# Designing a nanobody against a Kistimonas cupin

The target is a cupin domain-containing protein from Kistimonas.

Target sequence: MNYKVTIEKNTRIPYTDLLAFADNGIASSTLLKTDTAEVCVMTLDEGEEISEHAVPKEVLIQVFEGRIAFTIDGEILDIRPGEIVRMAPQAPHSLRALEPSRMMLSLLSV

Starting nanobody, numbered sequentially like the target: QVQLQESGGGLVQAGGSLRLSCAASGRTDSILYVAWFRQTPGKEREFVAAIFLDVGITLYADSVKGRLTISRGNAKNTVSLQMNVLKPDDTAVYYCAAKLYDSSPGDYYWGQGTQVTVSS

Co-folded model of the target and the binder:
Amino acid sequence: MNYKVTIEKNTRIPYTDLLAFADNGIASSTLLKTDTAEVCVMTLDEGEEISEHAVPKEVLIQVFEGRIAFTIDGEILDIRPGEIVRMAPQAPHSLRALEPSRMMLSLLSV
Amino acid sequence: QVQLQESGGGLVQAGGSLRLSCAASGRTDSILYVAWFRQTPGKEREFVAAIFLDVGITLYADSVKGRLTISRGNAKNTVSLQMNVLKPDDTAVYYCAAKLYDSSPGDYYWGQGTQVTVSS
């Protein structure tokens, strides 16, 4: 079993403590990984982008801070704190931070 | 409640340039972003570029990166699409579209379109 956890159990953790912003860049950190699931947090400075790609998993994205323009199947979604987006397996997608942003990604297999 | 007027389309030889303009009127203070789409006969409308008016951040389809540039115009209510190194494959009707921040997902206000024709 492939199992990794980097977040302390039974502890209230402010989302701002999960991962610091990279200097003019993108950072990510795995919070939890199993054979069927990966949960990570990312920070993106304003204007940073993740190019179009697809993954063979269900994906949920939760935005904690900032604003992210998420492009899925040619549709633009402006995602703000307190909002989520779900993406089906193999859906082509990209994203770009409109402000300095923090988000959590949950990638789930069957 | 928002009206959009495109201009600047026309006929140009391959390798040439055109500058499209989109002028907005009505509820312009409510516009979240302006986008350009294009459509060739028999195909679905294709995203080209967008600009978020409050922050100036731009998005581009991969097919146009490095050749097309979306920007704010001189007036607050105007957005431009500079089109360089044009190819016959860029021939299409180009539509500007406005997304309001209080709109439902997928809802745009559309212009009437302007034809761009690139000859070889």
């Amino acid at each position: 079993m492939n199992y990794k956890v980097t977040i302390e159990k039974n502890t209230r953790i402010p989302y701002t403590d999960l991962l610091a912003f990279a200097d003019n860049g993108i950072a990510s950190s795995t919070l939890l990984k199993t054979d069927t699931a990966e949960v990570c947090v990312m920070t993106l400075d304003e204007g940073e982008e993740i190019s179009e790609h697809a993954v063979p998993k269900e994906v949920l994205i939760q935005v904690f801070e900032g604003r992210i323009a998420f492009t899925i199947d040619g549709e633009i979604l402006d995602i703000r704190p307190g909002e989520i987006v779900r993406m089906a397996p193999q859906a082509p997608h990209s994203l770009r931070a409109l402000e300095p942003s923090r988000m959590m990604l949950s990638l789930l297999s069957v | 409640q928002v009206q959009l007027q495109e201009s600047g389309g026309g006929l140009v030889q391959a390798g040439g340039s055109l500058r499209l303009s989109c002028a907005a009127s009505g509820r312009t203070d409510s516009i979240l972003y302006v986008a350009w789409f294009r459509q060739t006969p028999g195909k679905e409308r294709e995203f080209v570029a967008a600009i978020f008016l409050d922050v100036g951040i731009t998005l581009y389809a991969d097919s146009v990166k490095g050749r097309l540039t979306i920007s704010r115009g001189n007036a607050k209510n105007t957005v431009s699409l500079q089109m360089n190194v044009l190819k016959p494959d860029d021939t299409a009707v180009y539509y500007c579209a406005a997304k309001l921040y209080d709109s439902s997902p997928g809802d745009y206000y559309w212009g009437q379109g302007t034809q761009v024709t690139v000859s070889s």

All structures and binding changes here are computed predictions, not measurements.

## CDR2 and its neighbours

The first trial makes the substitution D54→N in the binder's CDR2, and predicted binding deteriorates relative to the starting design. D54 forms a salt bridge with the target's R67. Asparagine has a similar shape but no charge, and the model cannot place this variant with confidence, suggesting that the charge matters. D54 stays.

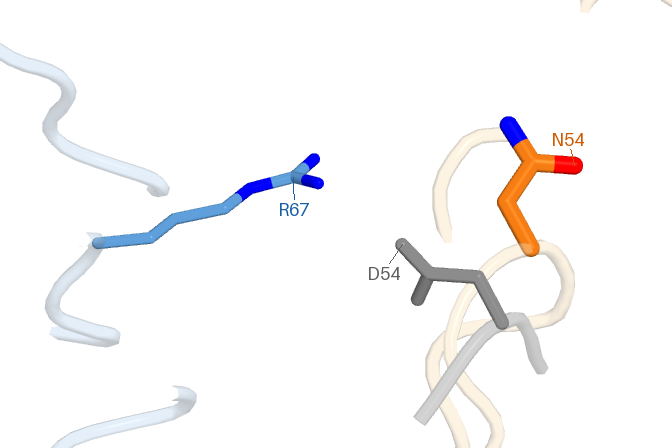
D54→N beside the target's R67, with the old side chain gray, the new one orange and target residues blue. Each close-up shows one of several predicted models, with close polar atoms joined by dashes; only those that persist from model to model count as bonds in the text.

The binder bearing Y33→H and T58→L is predicted to engage the target less tightly than the starting design does. In that design, CDR1's Y33 rests against the target's I76, and T58 makes a backbone hydrogen bond to the target's R96. The variant has no reliable pose, and either substitution could be responsible. Both are dropped.

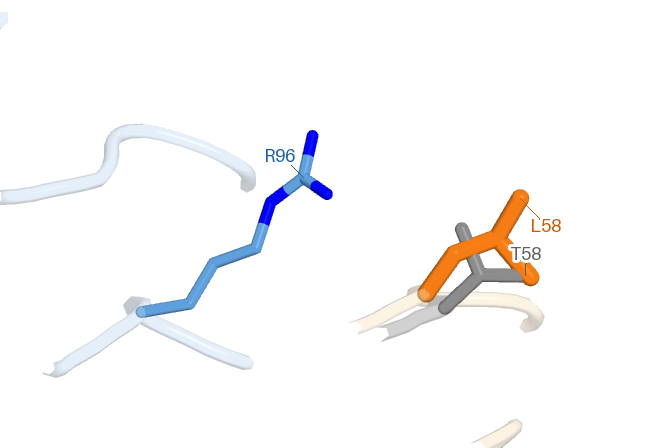
T58→L and the target's R96.

Next come V34→M and T58→S. This binder is predicted to bind more strongly than the starting design and becomes the best design so far. Serine keeps the backbone hydrogen bond to the target's R96, and neither residue at 34 makes steady contact. The binder's V55 now leans on the target's L98, but neither substitution can be credited alone.

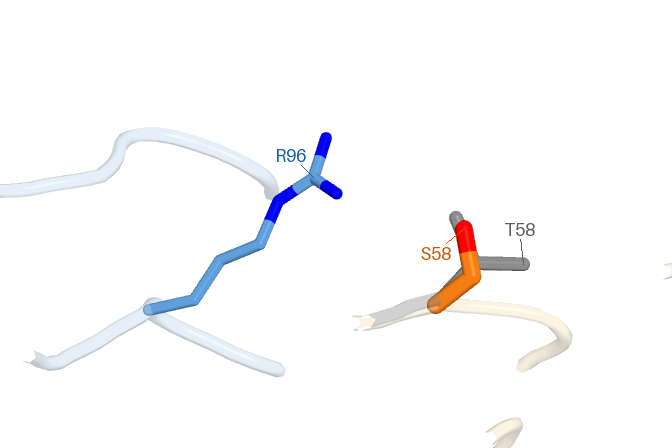
T58→S and the target's R96.

The F52→W variant shows better predicted binding and is carried forward. Like phenylalanine, tryptophan lies against the target's A69, I76 and L98, but it turns a simple contact with the target's D78 into a hydrogen bond. An aromatic ring with a polar NH plausibly suits this greasy patch with an acidic edge, although the binder's V55 loosens its contact with L98.

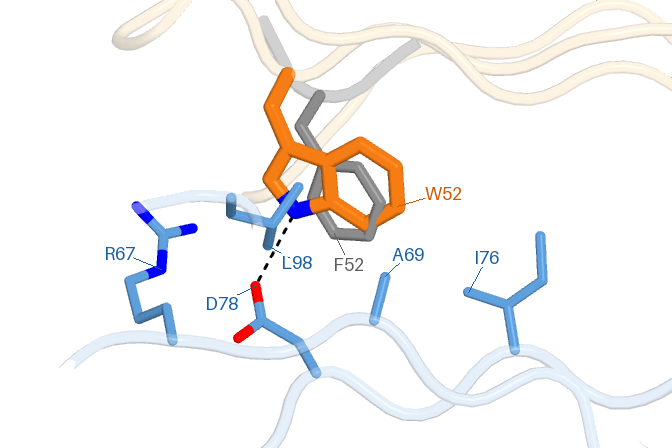
F52→W among the target's R67, A69, I76, D78 and L98.

## CDR3 and the edges of the interface

After A50→I and G106→W, the binder is expected to bind far more loosely. A50 only grazes the target's I76, while CDR3's G106 makes a backbone hydrogen bond to the target's E75. Two much larger side chains may crowd the interface, but no dependable pose emerges to show it. Neither is kept.

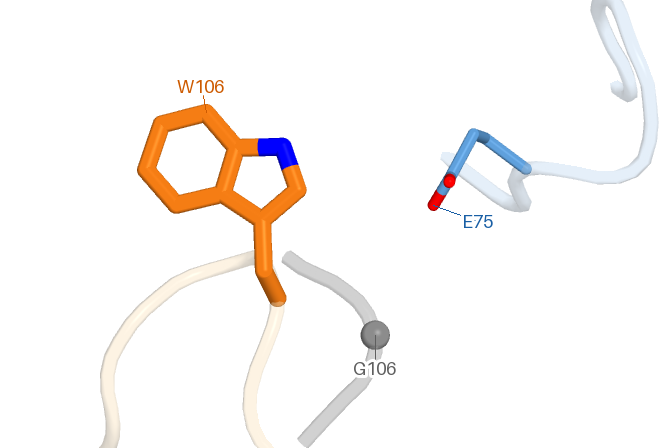
G106→W and the target's E75.

With Y101→M in CDR3, predicted binding stays about level with the best design so far. Tyrosine's hydrogen bond to the target's R80 disappears, and methionine finds no lasting contact, so that bond seems to contribute little. The design keeps Y101.

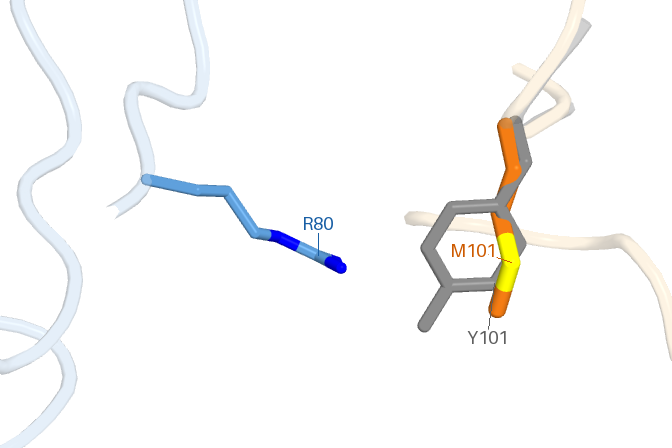
Y101→M and the target's R80.

The binder bearing L32→N and V55→W is predicted to engage the target much less tightly than the best design so far. CDR1's L32 sits against the target's D78, and V55 brushes the target's E46, R67 and L98. Tryptophan may be too bulky there, but the variant's placement is uncertain and the two effects cannot be separated. The pair is discarded.

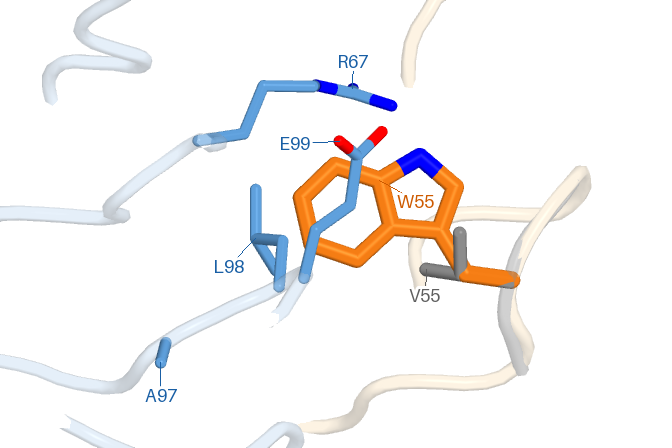
V55→W laid onto the earlier design's pose, near the target's R67, A97, L98 and E99.

The next trial tests I57→N in CDR2. This binder is computed to bind far more weakly, so I57 stays. Isoleucine nestles against the target's E46, R96 and L98, and with asparagine the model finds no convincing pose. Charged residues have hydrocarbon stems too, so this spot probably wants a nonpolar partner despite its charges.

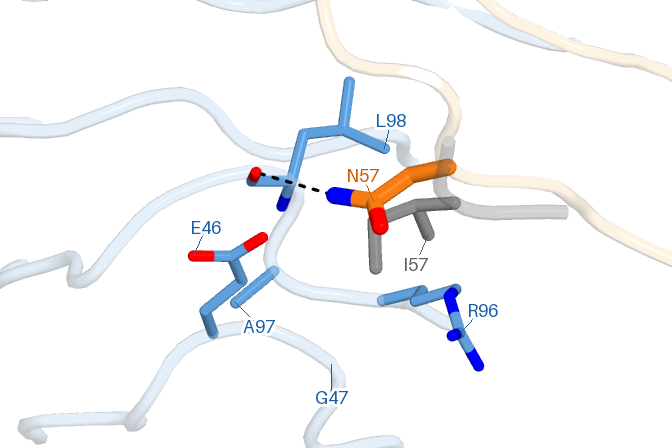
I57→N among the target's E46, G47, R96, A97 and L98.

## Around the target's E75, I76 and D78

The Y33→F and K99→G variant shows better predicted binding and becomes the best design so far. F33 keeps tyrosine's contact with the target's I76, and CDR3's position 99 has no steady target contact before or after. The binder's L59 leaves I76, while framework residues F37 and F47 settle against the target's I76 and T71 respectively, and V55 returns to the target's L98. The gain may come from this resettling, though which substitution drives it is unknown.

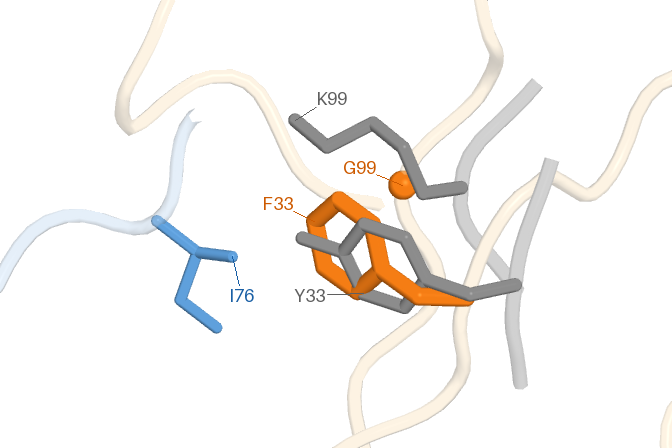
Y33→F and K99→G, with the target's I76.

After G106→T, the binder is expected to bind more loosely, and G106 is retained. Threonine presses against the target's E75, which glycine now only skims, while the binder's L59 loses touch with the target's E49. Added contact is no guarantee of improvement: the loop may need glycine's small size or flexibility.

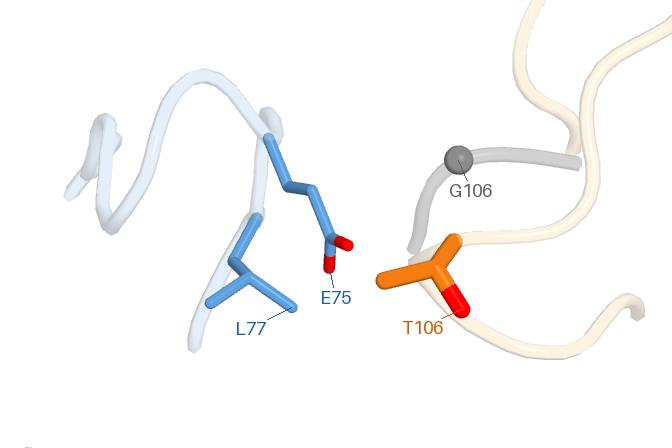
G106→T near the target's E75 and L77.

With F33→A and W52→F, predicted binding deteriorates sharply relative to the best design so far, and both are set aside. Both original rings touch the target's I76, and W52 also hydrogen-bonds to the target's D78. The variant cannot be docked confidently. Since earlier designs docked with F52, losing the ring at 33 is the likelier cause.

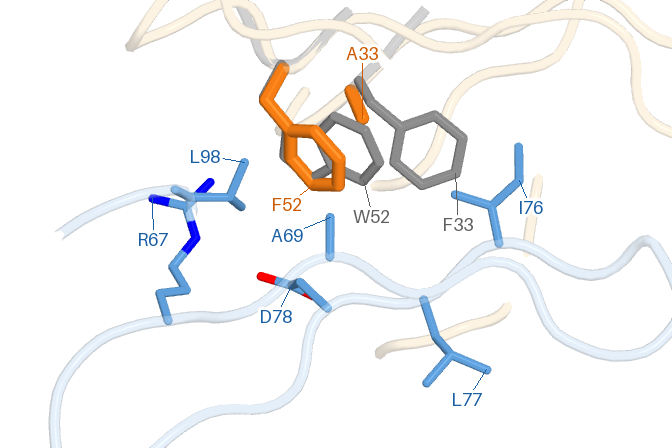
W52→F and F33→A near the target's R67, A69, I76, L77, D78 and L98.

The binder bearing L32→N alone is predicted to engage the target more tightly, making it the best design so far. Where leucine merely touches the target's D78, asparagine hydrogen-bonds to it, a more natural pairing for a carboxylate. The binder's W52 gives up its own bond to D78, and L59 trades the target's E49 for F70. The binder's A50 also closes on the target's I76, and Y101 gains a backbone hydrogen bond to the target's R80. This points to V55→W as the trouble in the earlier pair, although the background has since changed.

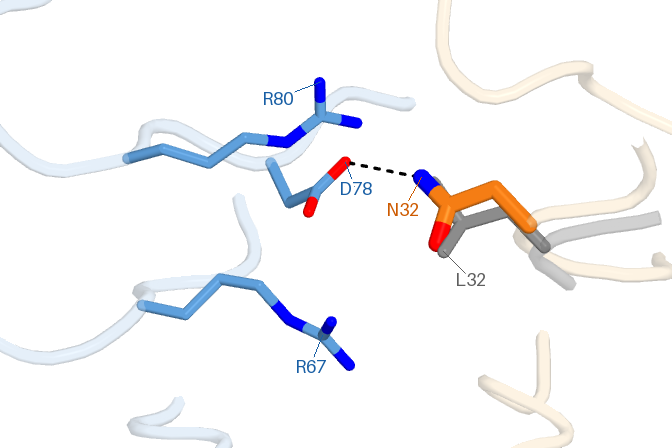
L32→N near the target's R67, D78 and R80.

## CDR2 and the flanking loops

Another trial tests D54→W. This binder is computed to bind far more weakly than the best design so far. Aspartate's salt bridge partner, the target's R67, would face a large neutral ring, and no trustworthy pose results. Together with D54→N, this suggests that a small acid suits the position, and D54 remains.

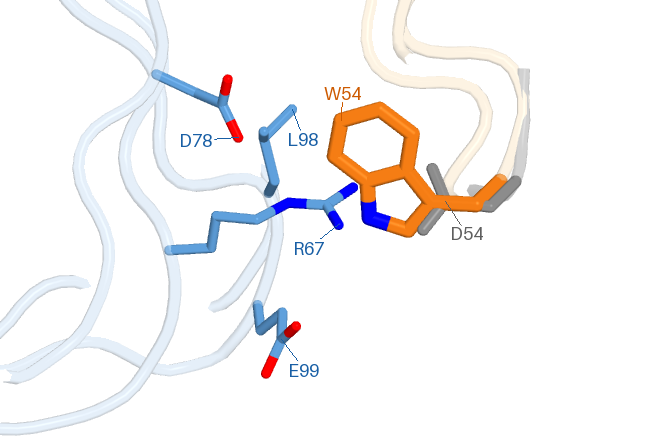
D54→W laid onto the earlier design's pose, near the target's R67, D78, L98 and E99.

The W52→F and V55→P variant shows essentially unchanged predicted binding and is not adopted. Phenylalanine covers the same target residues as tryptophan, and proline takes over valine's contact with the target's L98. The binder's D54 swaps its salt bridge for a backbone hydrogen bond to the target's R67, while F47 reaches the target's G74 and L59 leaves the target's F70. Tryptophan's advantage may have faded now that N32 bonds to the target's D78, or proline may compensate.

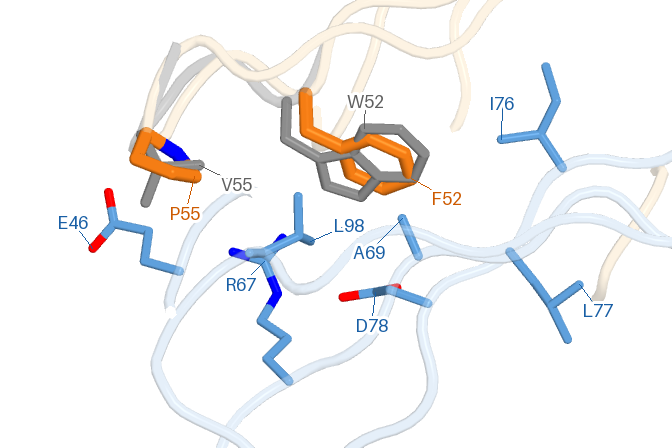
W52→F and V55→P near the target's E46, R67, A69, I76, L77, D78 and L98.

After D54→W and Y108→H, the binder is expected to bind far more loosely, and neither is kept. D54 pairs with the target's R67, while CDR3's Y108 hydrogen-bonds to the target's E75 and the backbone of its I76. The variant has no credible pose, but D54→W does that alone, so little is learned about histidine.

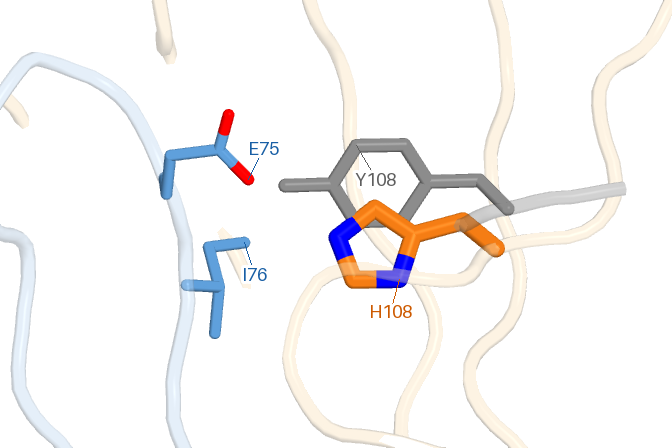
Y108→H near the target's E75 and I76.

With N32→Q and L59→V, predicted binding falls far below the best design so far, so both are dropped. The longer glutamine loses the hydrogen bond to the target's D78 and only brushes D78 and R80. The shorter valine, in CDR2, still reaches the target's R96 but no longer A69 or F70. The binder's A50 contact with the target's I76 and Y101 bond to R80 also go. W52 regains its bond to D78 and the binder's P105 meets the target's E75, apparently without making up the loss. Side-chain length may matter at either position.

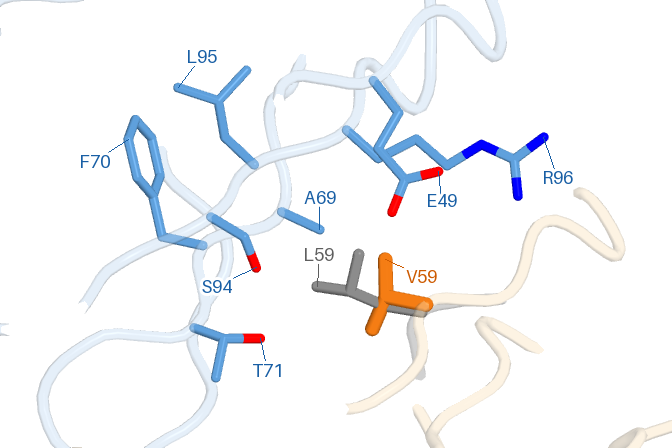
L59→V among the target's E49, A69, F70, T71, S94, L95 and R96.

## CDR1 and CDR3

The binder bearing F33→S and Y108→D is predicted to engage the target much less tightly, and is discarded. Serine removes the ring lying on the target's I76, while aspartate replaces a hydrogen-bond donor with a negative charge near the target's E75. Either could hurt, and the model offers no reliable pose to distinguish them.

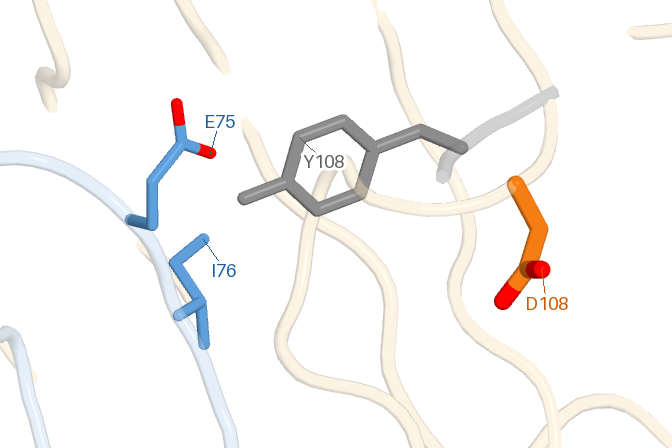
Y108→D laid onto the earlier design's pose, near the target's E75 and I76.

Next is S104→R in CDR3. This binder is computed to bind about as strongly as the best design so far, and S104 stays. Neither side chain holds a steady target contact, so the added charge seems to have no partner. The binder's L59 regains the target's E49, to no evident benefit.

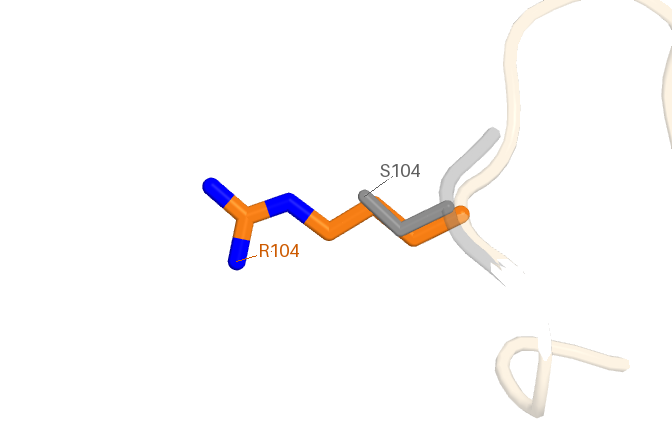
S104→R, with no target residue close enough to be drawn.

The F33→W variant shows better predicted binding and is kept. Tryptophan lies against the target's I76 as phenylalanine does, and the binder's L59 again picks up the target's E49. That contact brought no gain with S104→R, so broader coverage of I76 by the larger ring is a more plausible explanation.

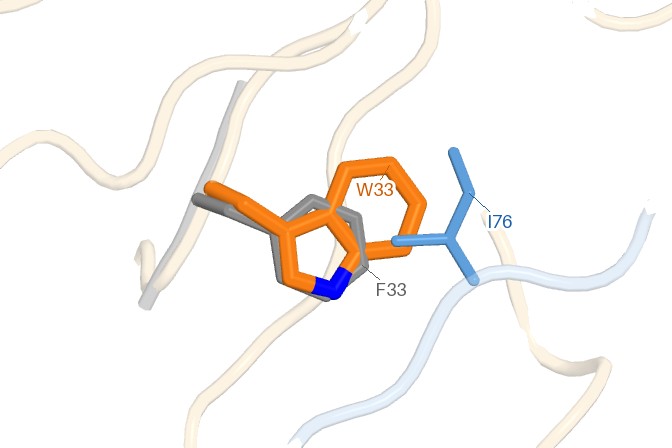
F33→W and the target's I76.

## What this target wants

The overall best design carries L32→N, Y33→W, V34→M, F52→W, T58→S and K99→G. It is predicted to bind far better than the start, with a confidently modelled interface.

Final sequence: QVQLQESGGGLVQAGGSLRLSCAASGRTDSINWMAWFRQTPGKEREFVAAIWLDVGISLYADSVKGRLTISRGNAKNTVSLQMNVLKPDDTAVYYCAAGLYDSSPGDYYWGQGTQVTVSS

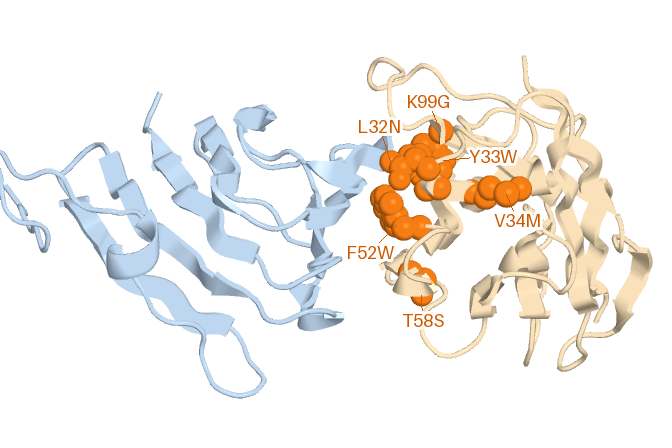
The final complex, with the target pale blue, the binder pale orange and side chains that differ from the start as orange spheres.

The predictions favor a nonpolar core around the target's I76, formed by the binder's W33, F37, F47, A50 and W52. Position 33 does best with tryptophan, and 52 suits either tryptophan or phenylalanine, depending on context. Alongside, the binder's V55, I57 and L59 supply aliphatic cover for the target's L98, R96 and A69.

Around that core, the predictions favor well-matched polar partners: asparagine at 32, which ends up bonding to the target's D78 and R67, and aspartate at 54 for R67. The binder's S58 and Y108 retain hydrogen bonds to the target's R96 and E75 respectively, though their individual worth is untested. Positions 101 and 104 appear tolerant.

The predictions argue against neutralizing the binder's D54, making I57 polar or enlarging G106. Less certainly, because these came in pairs, they also discourage small residues at 33, bulk at 50 or 55, an acid at 108, and lengthening N32 or shortening L59.